# Side-chain swaps in a minibinder against L-fuculose phosphate aldolase

## The starting design and how it sits

The starting design is a 67-residue minibinder that lays two helices across a patch made mostly of loops on L-fuculose phosphate aldolase from Methanothermobacter.

Target sequence: MNPIREVVDVSLHIYRTGLVSGIGGNVSARMGDRVFITPTMVPLGEVSLRNVVVVDLNGRVIRGGRPSSELGLHLEVYRARPDVGGIVHTHSPHARAFSIAGVQIEKMEGFMGLGRGYIPMVPYHPPGSRELAAECGRVMVDEDAAILENHGVVCAGEGLRDALLLAEFIEESARTQFIAETLKSMKK

Starting binder: LLEELILKADQYSRGFIHLFNKFKEAVRSGASGEEVERKLERAIKFAGKHGETLEEIVEEYEREKRQ

In silico complex, binder last:
């Protein structure tokens, strides 16, 4: 599939299903040394074939306007992970709530090849900062997903669809975990 | 098209090397059999995709030469 069309399709899906709102979230795909990323200040529901930005692995814009303010984060993950071809960053409600509360989201049953344990939490850094990008790159050397404290979720996959499915799974897991823990507390 | 296929093949090759190194680290560190198998399977998947892309390169190169 054309990487620009893939970025558009995934961006529209993420917006339609409520994993982001407003101008939140960003999506990218990689083909070789080219990265195809969503533009800054554009809702994911308005991403189109005309506004996807193409950059190199050093962040130089090859085609299009201004890339997402989180470009640095995407580039650090791609540099750390030669096997990653797609990245999704969401602000999905339940996973974000966990990031604010400081509560870990459990990796459910090894789905998506995650293994067991908890999804790692990256300590808070300002959105768009070099520090956030560097920390994400370090954490995701061995992980396909990270929770960003007080921010959201970053998911990486072999392809962009793999990253999307992981983002959806994490949001569902957070929602399920919250509901289950709430029900347990009511029973005692 | 040929240039895009070459970039794709290069990415799969580098991805395989990374994933295989992670497999070797898991074996060396005494990781669980499940973790070791999972890491190797990811590397094998990339090796397969690399080979498929090389076949596409051959076909596209031959198509371009006929034109």
């Amino acid at each position: 599939m054309n990487p620009i069309r893939e970025v558009v399709d995934v961006s529209l899906h993420i917006y339609r299903t409520g994993l982001v709102s407003g101008i939140g979230g960003n999506v990218s795909a990689r083909m070789g040394d080219r990265v195809f990323i969503t533009p800054t200040m554009v809702p994911l529901g308005e991403v189109s074939l005309r506004n996807v930005v193409v950059v190199d692995l050093n962040g130089r814009v090859i085609r299009g306007g201004r890339p997402s303010s989180e470009l640095g984060l995407h580039l650090e993950v791609y540099r750390a992970r030669p096997d990653v071809g797609g990245i999704v960053h969401t602000h999905s409600p339940h996973a974000r709530a966990f990031s604010i509360a400081g509560v870990q989201i459990e990796k459910m049953e090894g789905f998506m090849g995650l293994g067991r344990g908890y999804i790692p939490m990256v300590p808070y850094h300002p959105p768009g900062s070099r520090e956030l990008a560097a920390e994400c790159g370090r954490v995701m050397v061995d992980e396909d997903a990270a929770i960003l404290e007080n921010h959201g979720v970053v998911c990486a996959g072999e392809g962009l669809r793999d990253a999307l499915l992981l983002a959806e799974f994490i949001e569902e897991s957070a929602r399920t975990q919250f509901i289950a823990e709430t029900l347990k507390s009511m029973k005692k | 098209l040929l240039e895009e296929l070459i970039l794709k093949a290069d990415q799969y090759s580098r991805g395989f090397i990374h994933l295989f190194n992670k497999f070797k680290e898991a074996v060396r560190s005494g990781a669980s059999g499940e973790e070791v198998e999972r890491k190797l399977e990811r590397a094998i998947k990339f090796a397969g995709k690399h080979g498929e892309t090389l076949e596409e390169i051959v076909e596209e190169y031959e198509r371009e030469k006929r034109q």

On binder helix 1, Glu4 rests against target Met31, Gln11 hydrogen-bonds to the backbone of target Gly32, and His18 lies on target Arg81 and Pro82. Further along, Leu19 meets target Asp83 and Lys22 pairs with target Asp142.

On helix 2, Arg38 bonds to the backbone of target Gly113, and Arg42 forms salt bridges with target Asp83 and Asp144. Binder Lys45, Phe46 and Lys49 gather around target Glu158.

All structures and outcomes here are computed, not measured in the lab. Each round compares a variant with the parent sequence, meaning the best design so far.

## Round 1: L19W/R42K

For L19W/R42K, the model expects binding to rise sharply. Binder Leu19 only leans on target Asp83, whereas Trp19 hydrogen-bonds to it and reaches target Arg81 and Asp142. An indole offers both a broad face and an NH donor, which plausibly suits this polar patch.

Binder Lys42 keeps the salt bridge to target Asp144 but loses the one to Asp83. Elsewhere, binder Gln11 gains bonds to the backbone of target Asp83 and Glu158, and binder Glu4 to that of target Met1. This round cannot divide the credit, and both swaps carry forward.

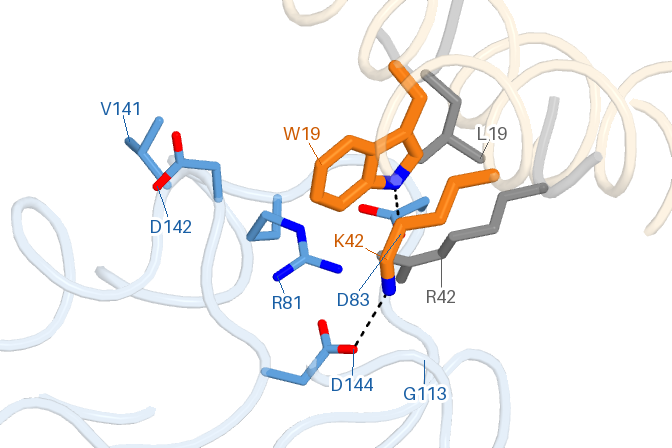
L19W/R42K, with old side chains in gray, new ones in orange, and target residues including Arg81, Asp83, Asp142 and Asp144 in blue. The close-ups each come from a single predicted structure, whose polar contacts are dashed; the text follows the consensus of the predictions, so the two can differ.

## Round 2: R14K/R38E

In silico, the R14K/R38E variant's affinity declines relative to the parent sequence. Binder Lys14 still touches target Pro82 but lacks arginine's bond to its backbone. Binder Arg38, which in the parent bonds to the backbone of target Asp142, gives way to a glutamate that contacts target Leu114 and the Gly115 backbone. Added negative charge may be unwelcome near the target's aspartates, but either swap could be responsible. Neither is kept.

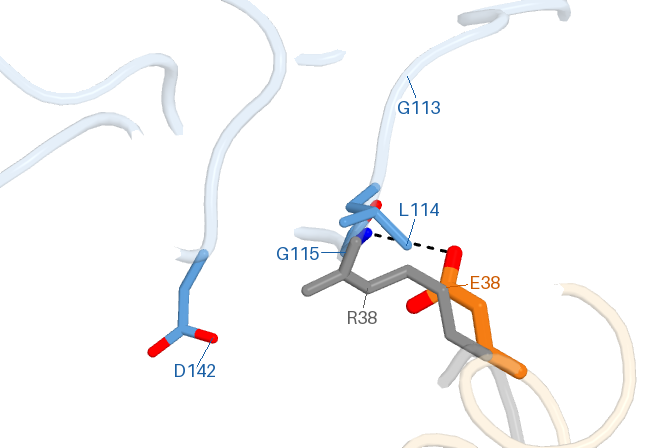
R38E beside target Gly113, Leu114, Gly115 and Asp142.

## Round 3: G15R

If G15R is engineered into this binder, the target is predicted to find it a far looser partner. Binder Gly15 just grazes target Asp83, and with arginine there the model cannot place the binder reliably. A likely reading is that the helix passes too close to the target loop to fit a long side chain. Glycine stays.

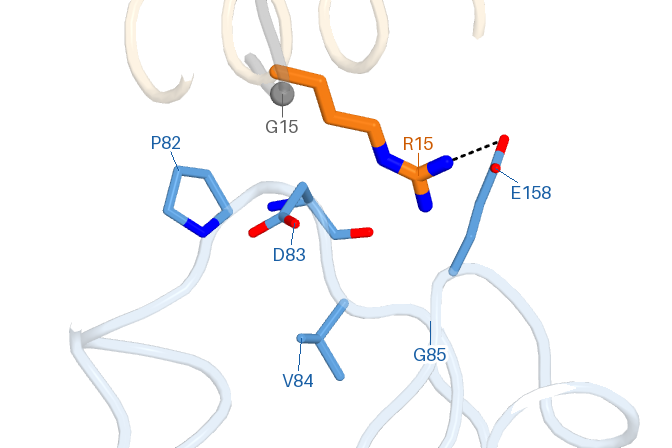
G15R with target Pro82, Asp83, Val84, Gly85 and Glu158.

## Round 4: E34L

On the matter of E34L, predicted binding is essentially unaffected. Binder Glu34 forms a salt bridge with target Arg116, and leucine keeps the contact without the charge. Binder His18 also picks up target Val141. The bridge appears to be worth little, as is common when water competes for the charges. The parent sequence stands.

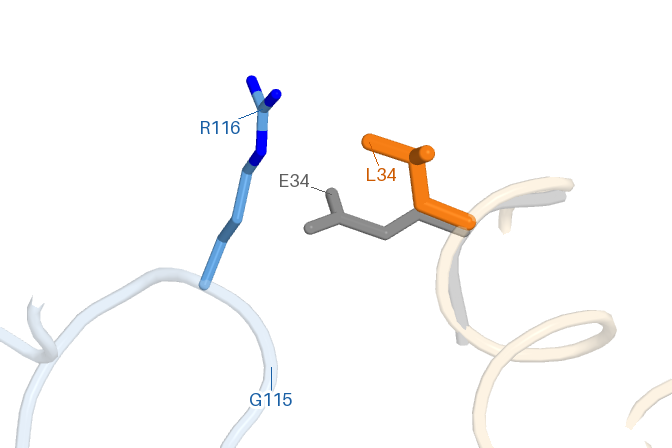
E34L next to target Gly115 and Arg116.

## Round 5: R14N

For R14N, the model expects binding to hold. Binder Asn14 stays against target Pro82, giving up arginine's backbone bond there but also its closeness to the positive target Arg30. These effects may cancel. The bond from binder Glu4 to target Met1 also disappears without evident cost. The swap is not adopted.

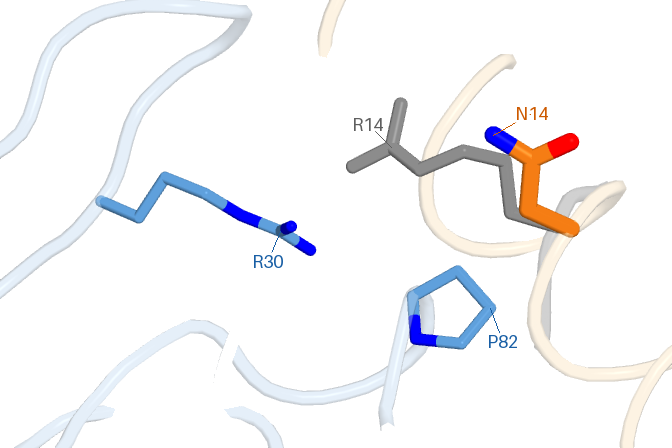
R14N with target Arg30 and Pro82.

## Round 6: Q11I

In silico, the Q11I variant's affinity drops far below that of the parent sequence. The amide of binder Gln11 bonds to the backbone of target Asp83 and Glu158. Isoleucine has no polar group to offer and only brushes target Pro82. Binder Glu4, Leu7 and Arg14 lose interactions too, suggesting that Gln11 helps seat this whole stretch of helix. It is retained.

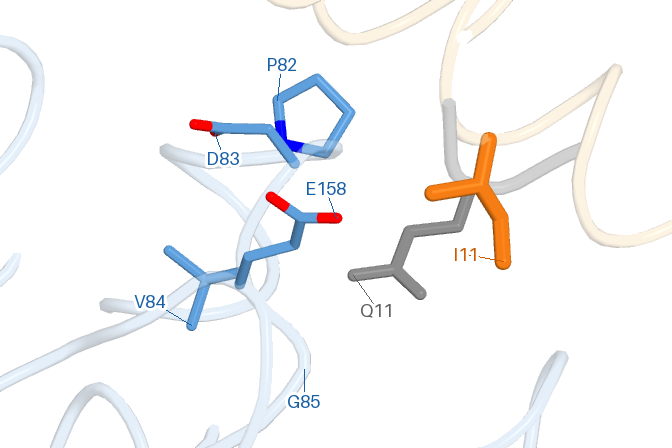
Q11I beside target Pro82 through Gly85 and Glu158.

## Round 7: G15N/K22R

With G15N/K22R built in, the binder is predicted to be a much looser partner. Binder Asn15 presses on target Asp83, which glycine hardly reaches, and binder Gln11 trades its backbone bond at target Asp83 for one at Pro82. Binder Glu4 and Leu7 also lose contacts. Binder Arg22 keeps lysine's salt bridge to target Asp142 and adds packing on Val141. Crowding at binder position 15 is a plausible cause, though this pair alone cannot show it. The variant is dropped.

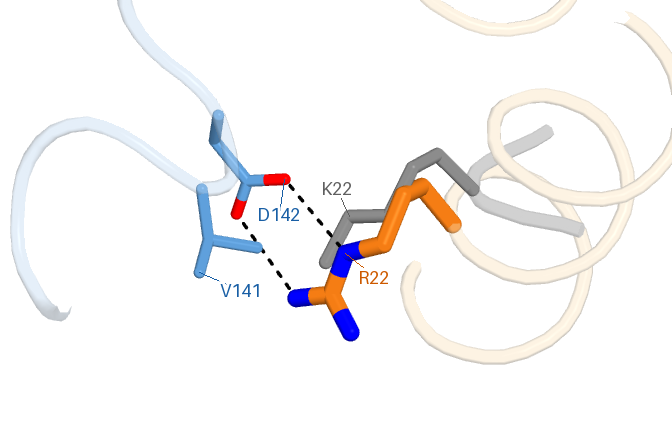
K22R with target Val141 and Asp142.

## Round 8: Q11R

With Q11R, modelled binding suffers. Binder Arg11 lies against target Asp83 and Gly85 and still bonds to the Glu158 backbone, but glutamine's bond to the Asp83 backbone is gone. So is the bond from binder Arg14 to target Pro82. Preserving part of the hydrogen bonding may be why arginine costs less than isoleucine. Gln11 stays in the binder.

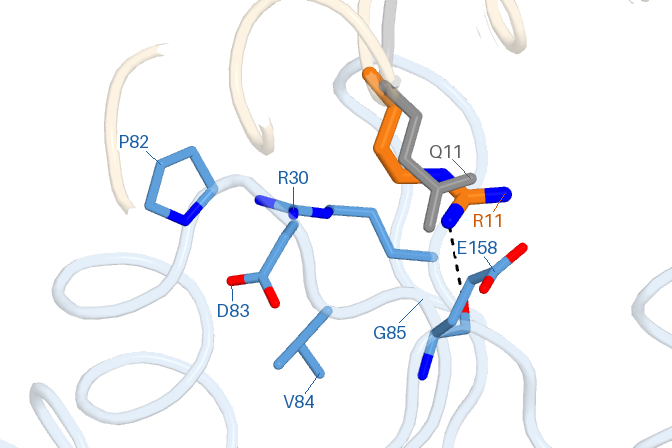
Q11R with target residues including Pro82, Asp83, Gly85 and Glu158.

## Round 9: R14F

For R14F, the model expects binding to fall. Binder Phe14 touches target Pro82 without arginine's backbone bond. Asparagine has the same contacts and no penalty, so the contacts do not explain this result. Perhaps a rigid, nonpolar ring fits the spot poorly. The swap is set aside.

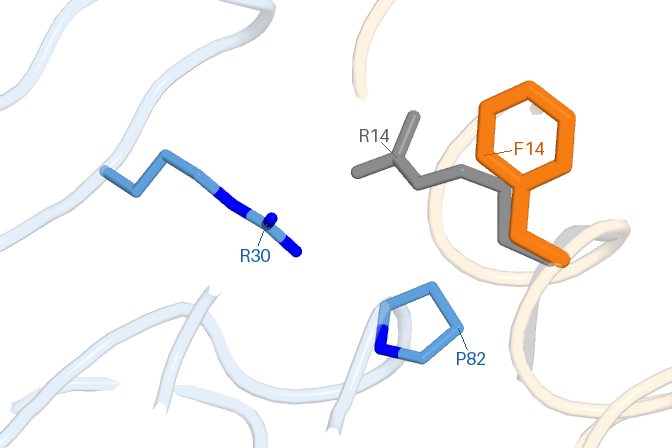
R14F near target Arg30 and Pro82.

## Round 10: K22R

In silico, the K22R variant's affinity improves over the parent sequence. Binder Arg22 maintains the salt bridge with target Asp142 and reaches Val141, which binder His18 now packs against as well. The flat guanidinium group probably adds useful surface while preserving the charge. K22R carries forward, and its success alone points to G15N as the liability in round 7.

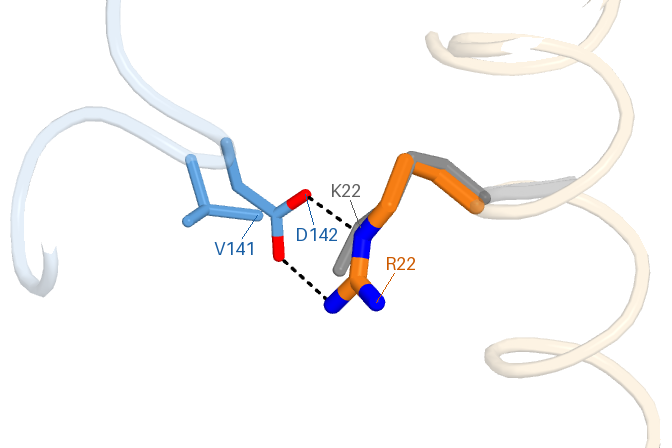
K22R beside target Val141 and Asp142.

## Round 11: H18R

If H18R is engineered into this binder, the target is expected to find it a far looser partner. Binder His18 nestles among target Arg81, Pro82 and Val141 and bonds to the Val141 backbone. The arginine variant has no trustworthy placement, so its contacts cannot be read. Extra length and a positive charge beside target Arg81 are both possible problems. Histidine stays.

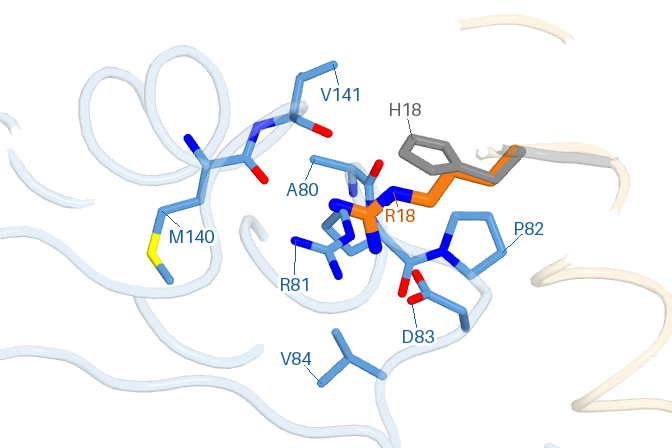
The H18R variant laid onto the earlier design's pose, with target residues including Arg81, Pro82 and Val141.

## Round 12: H18T

On the matter of H18T, predicted binding suffers badly. Binder Thr18 only skims target Pro82 and loses histidine's hold on Arg81 and Val141. Binder Arg22 leaves its salt bridge with target Asp142 for the backbone of Ala80 and Val141. With both a longer and a shorter residue faring poorly, the site seems to favor histidine's particular shape and bonding. The parent sequence is unchanged.

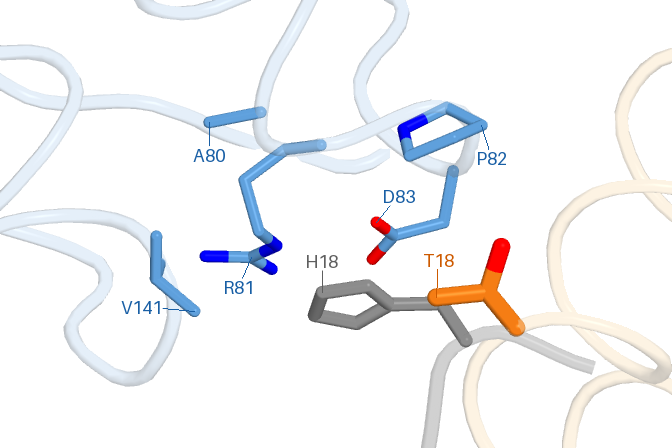
H18T with target Ala80 through Asp83 and Val141.

## Round 13: G15R

For G15R, now in the parent carrying Arg22, the model expects binding to fall steeply. Binder Gly15 again makes only glancing contact with target Asp83, and arginine again leaves the complex without a dependable arrangement. The gain from K22R evidently does not offset the presumed crowding, and glycine is kept.

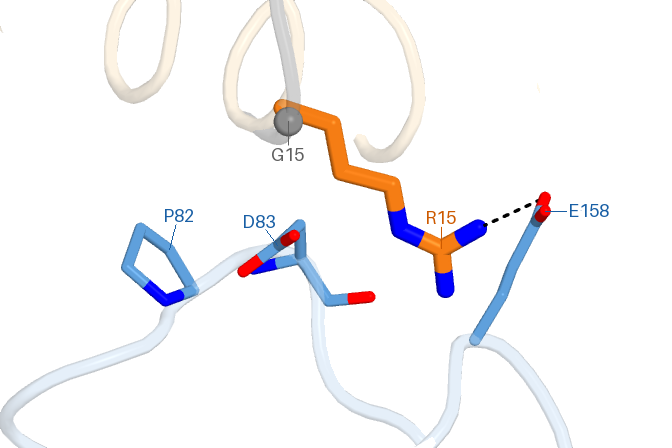
G15R near target Pro82, Asp83 and Glu158.

## Round 14: K42R

In silico, the K42R variant's affinity rises above that of the parent sequence. Like lysine, binder Arg42 pairs with target Asp144, but it also bonds to the backbone of target Gly113. That bond may outweigh its nearness to the positive target Arg81.

The swap carries forward and restores the starting residue. This suggests that L19W drives the gain in round 1, although the background now also includes K22R.

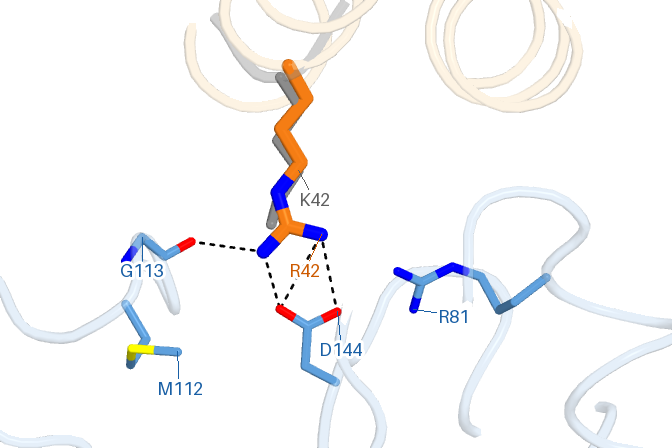
K42R among target Arg81, Met112, Gly113 and Asp144.

## Round 15: R14N/F46Q

With R14N/F46Q built in, the binder is predicted to be a much weaker partner. Binder Phe46 lies against target Asp83 and Glu158, which Gln46 scarcely reaches. Binder Asn14 touches target Pro82 without arginine's backbone bond, and binder Gln11 loses its bonds to the target backbone.

Since R14N alone is neutral in an earlier parent, suspicion falls on F46Q or the combination. The ring may brace the region where binder Gln11 docks. Neither swap is kept.

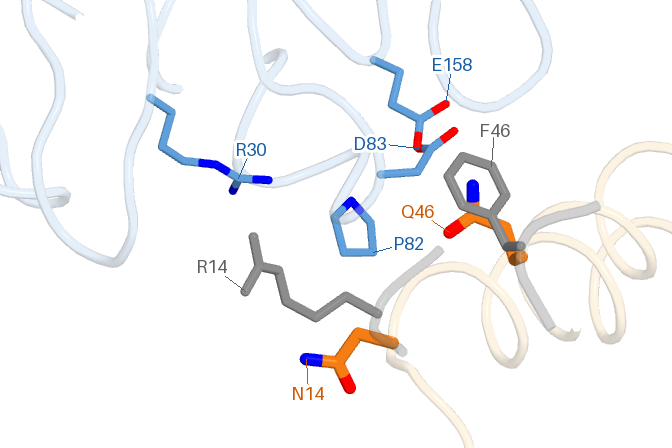
R14N/F46Q with target Arg30, Pro82, Asp83 and Glu158.

## Round 16: E4Y

As for E4Y, computed binding is about the same. Binder Glu4 touches target Met1 and bonds to its backbone, while Tyr4 lies against target Met1 and Met31. Aromatic rings sit well on methionine, so the added packing may replace the bond, or the position may simply matter little. The parent sequence stands.

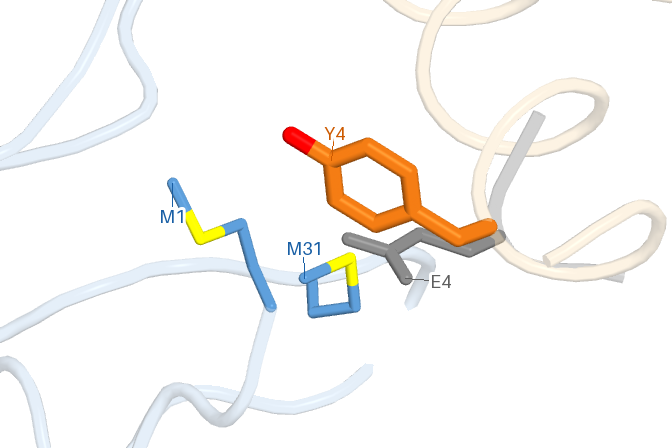
E4Y beside target Met1 and Met31.

## Round 17: Q11R/F46Y

For Q11R/F46Y, the model expects binding to fall. Binder Arg11 again lacks the bond to the target Asp83 backbone, and binder Arg14 loses its bond to target Pro82. Binder Tyr46 gains a hydrogen bond to target Asp83 but gives up phenylalanine's contact with Glu158. The decline resembles that of Q11R alone, leaving tyrosine's own effect uncertain. Both swaps are dropped.

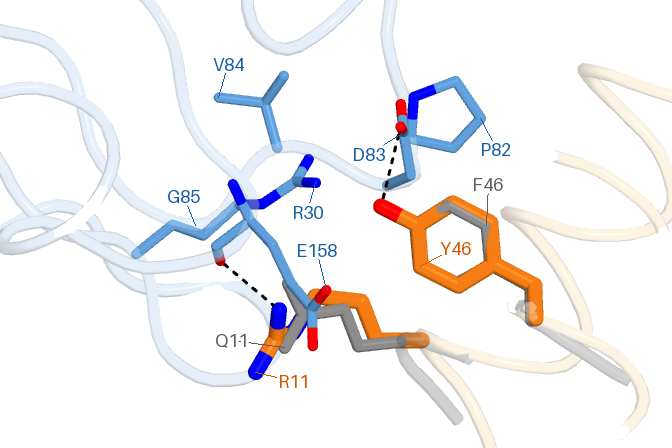
Q11R/F46Y with target residues including Pro82, Asp83 and Glu158.

## Round 18: E34Q

In silico, the E34Q variant's affinity is on par with the parent sequence. Binder Gln34 stays against target Arg116 without glutamate's salt bridge. Glutamine removes the charge while nearly preserving the shape, so this supports the inference from E34L that the bridge is dispensable. The swap is not adopted.

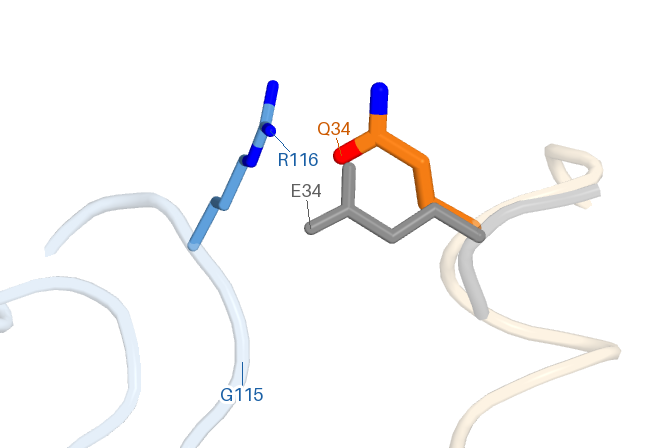
E34Q next to target Gly115 and Arg116.

## The resulting design

The best design of the series is the starting sequence with L19W/K22R, since binder position 42 ends as the arginine it begins with. Its interface is modelled with confidence, and its predicted binding is far better than the starting design's.

Final binder: LLEELILKADQYSRGFIHWFNRFKEAVRSGASGEEVERKLERAIKFAGKHGETLEEIVEEYEREKRQ

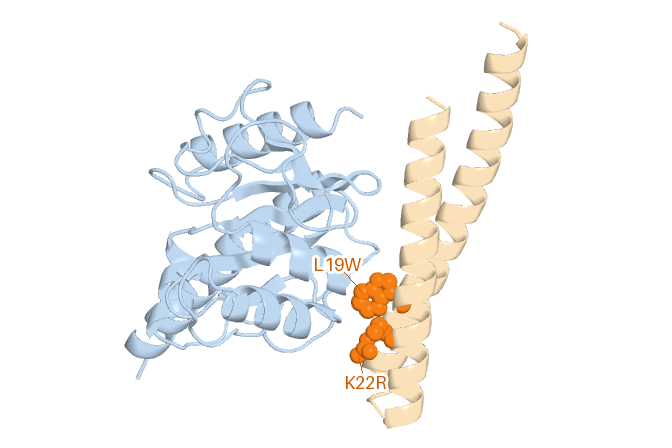
The whole final complex, with the target in pale blue, the binder in pale orange, and side chains that differ from the start as orange spheres.

## What this target wants from a binder

The predictions favor a binder that fits closely against the target's Arg81 to Asp83 loop and the nearby Val141, Asp142 and Glu158. On binder helix 1, that means an amide at Gln11 to bond with target backbone, no side chain at Gly15, and a compact polar ring at His18. It also means arginine at position 22 and, by inference, the broad hydrogen-bonding ring of Trp19.

On helix 2, the predictions favor Arg42 and probably the ring of Phe46. At both binder positions 22 and 42, arginine is preferred to lysine, apparently because it keeps a salt bridge to a target aspartate while reaching something more.

Binder positions 4 and 34 tolerate the swaps tried, and position 14 accepts asparagine but does worse with phenylalanine. The predictions argue against adding bulk at binder position 15, replacing His18 with a long cation or a short side chain, and giving up the hydrogen bonds that Gln11 makes to the target backbone.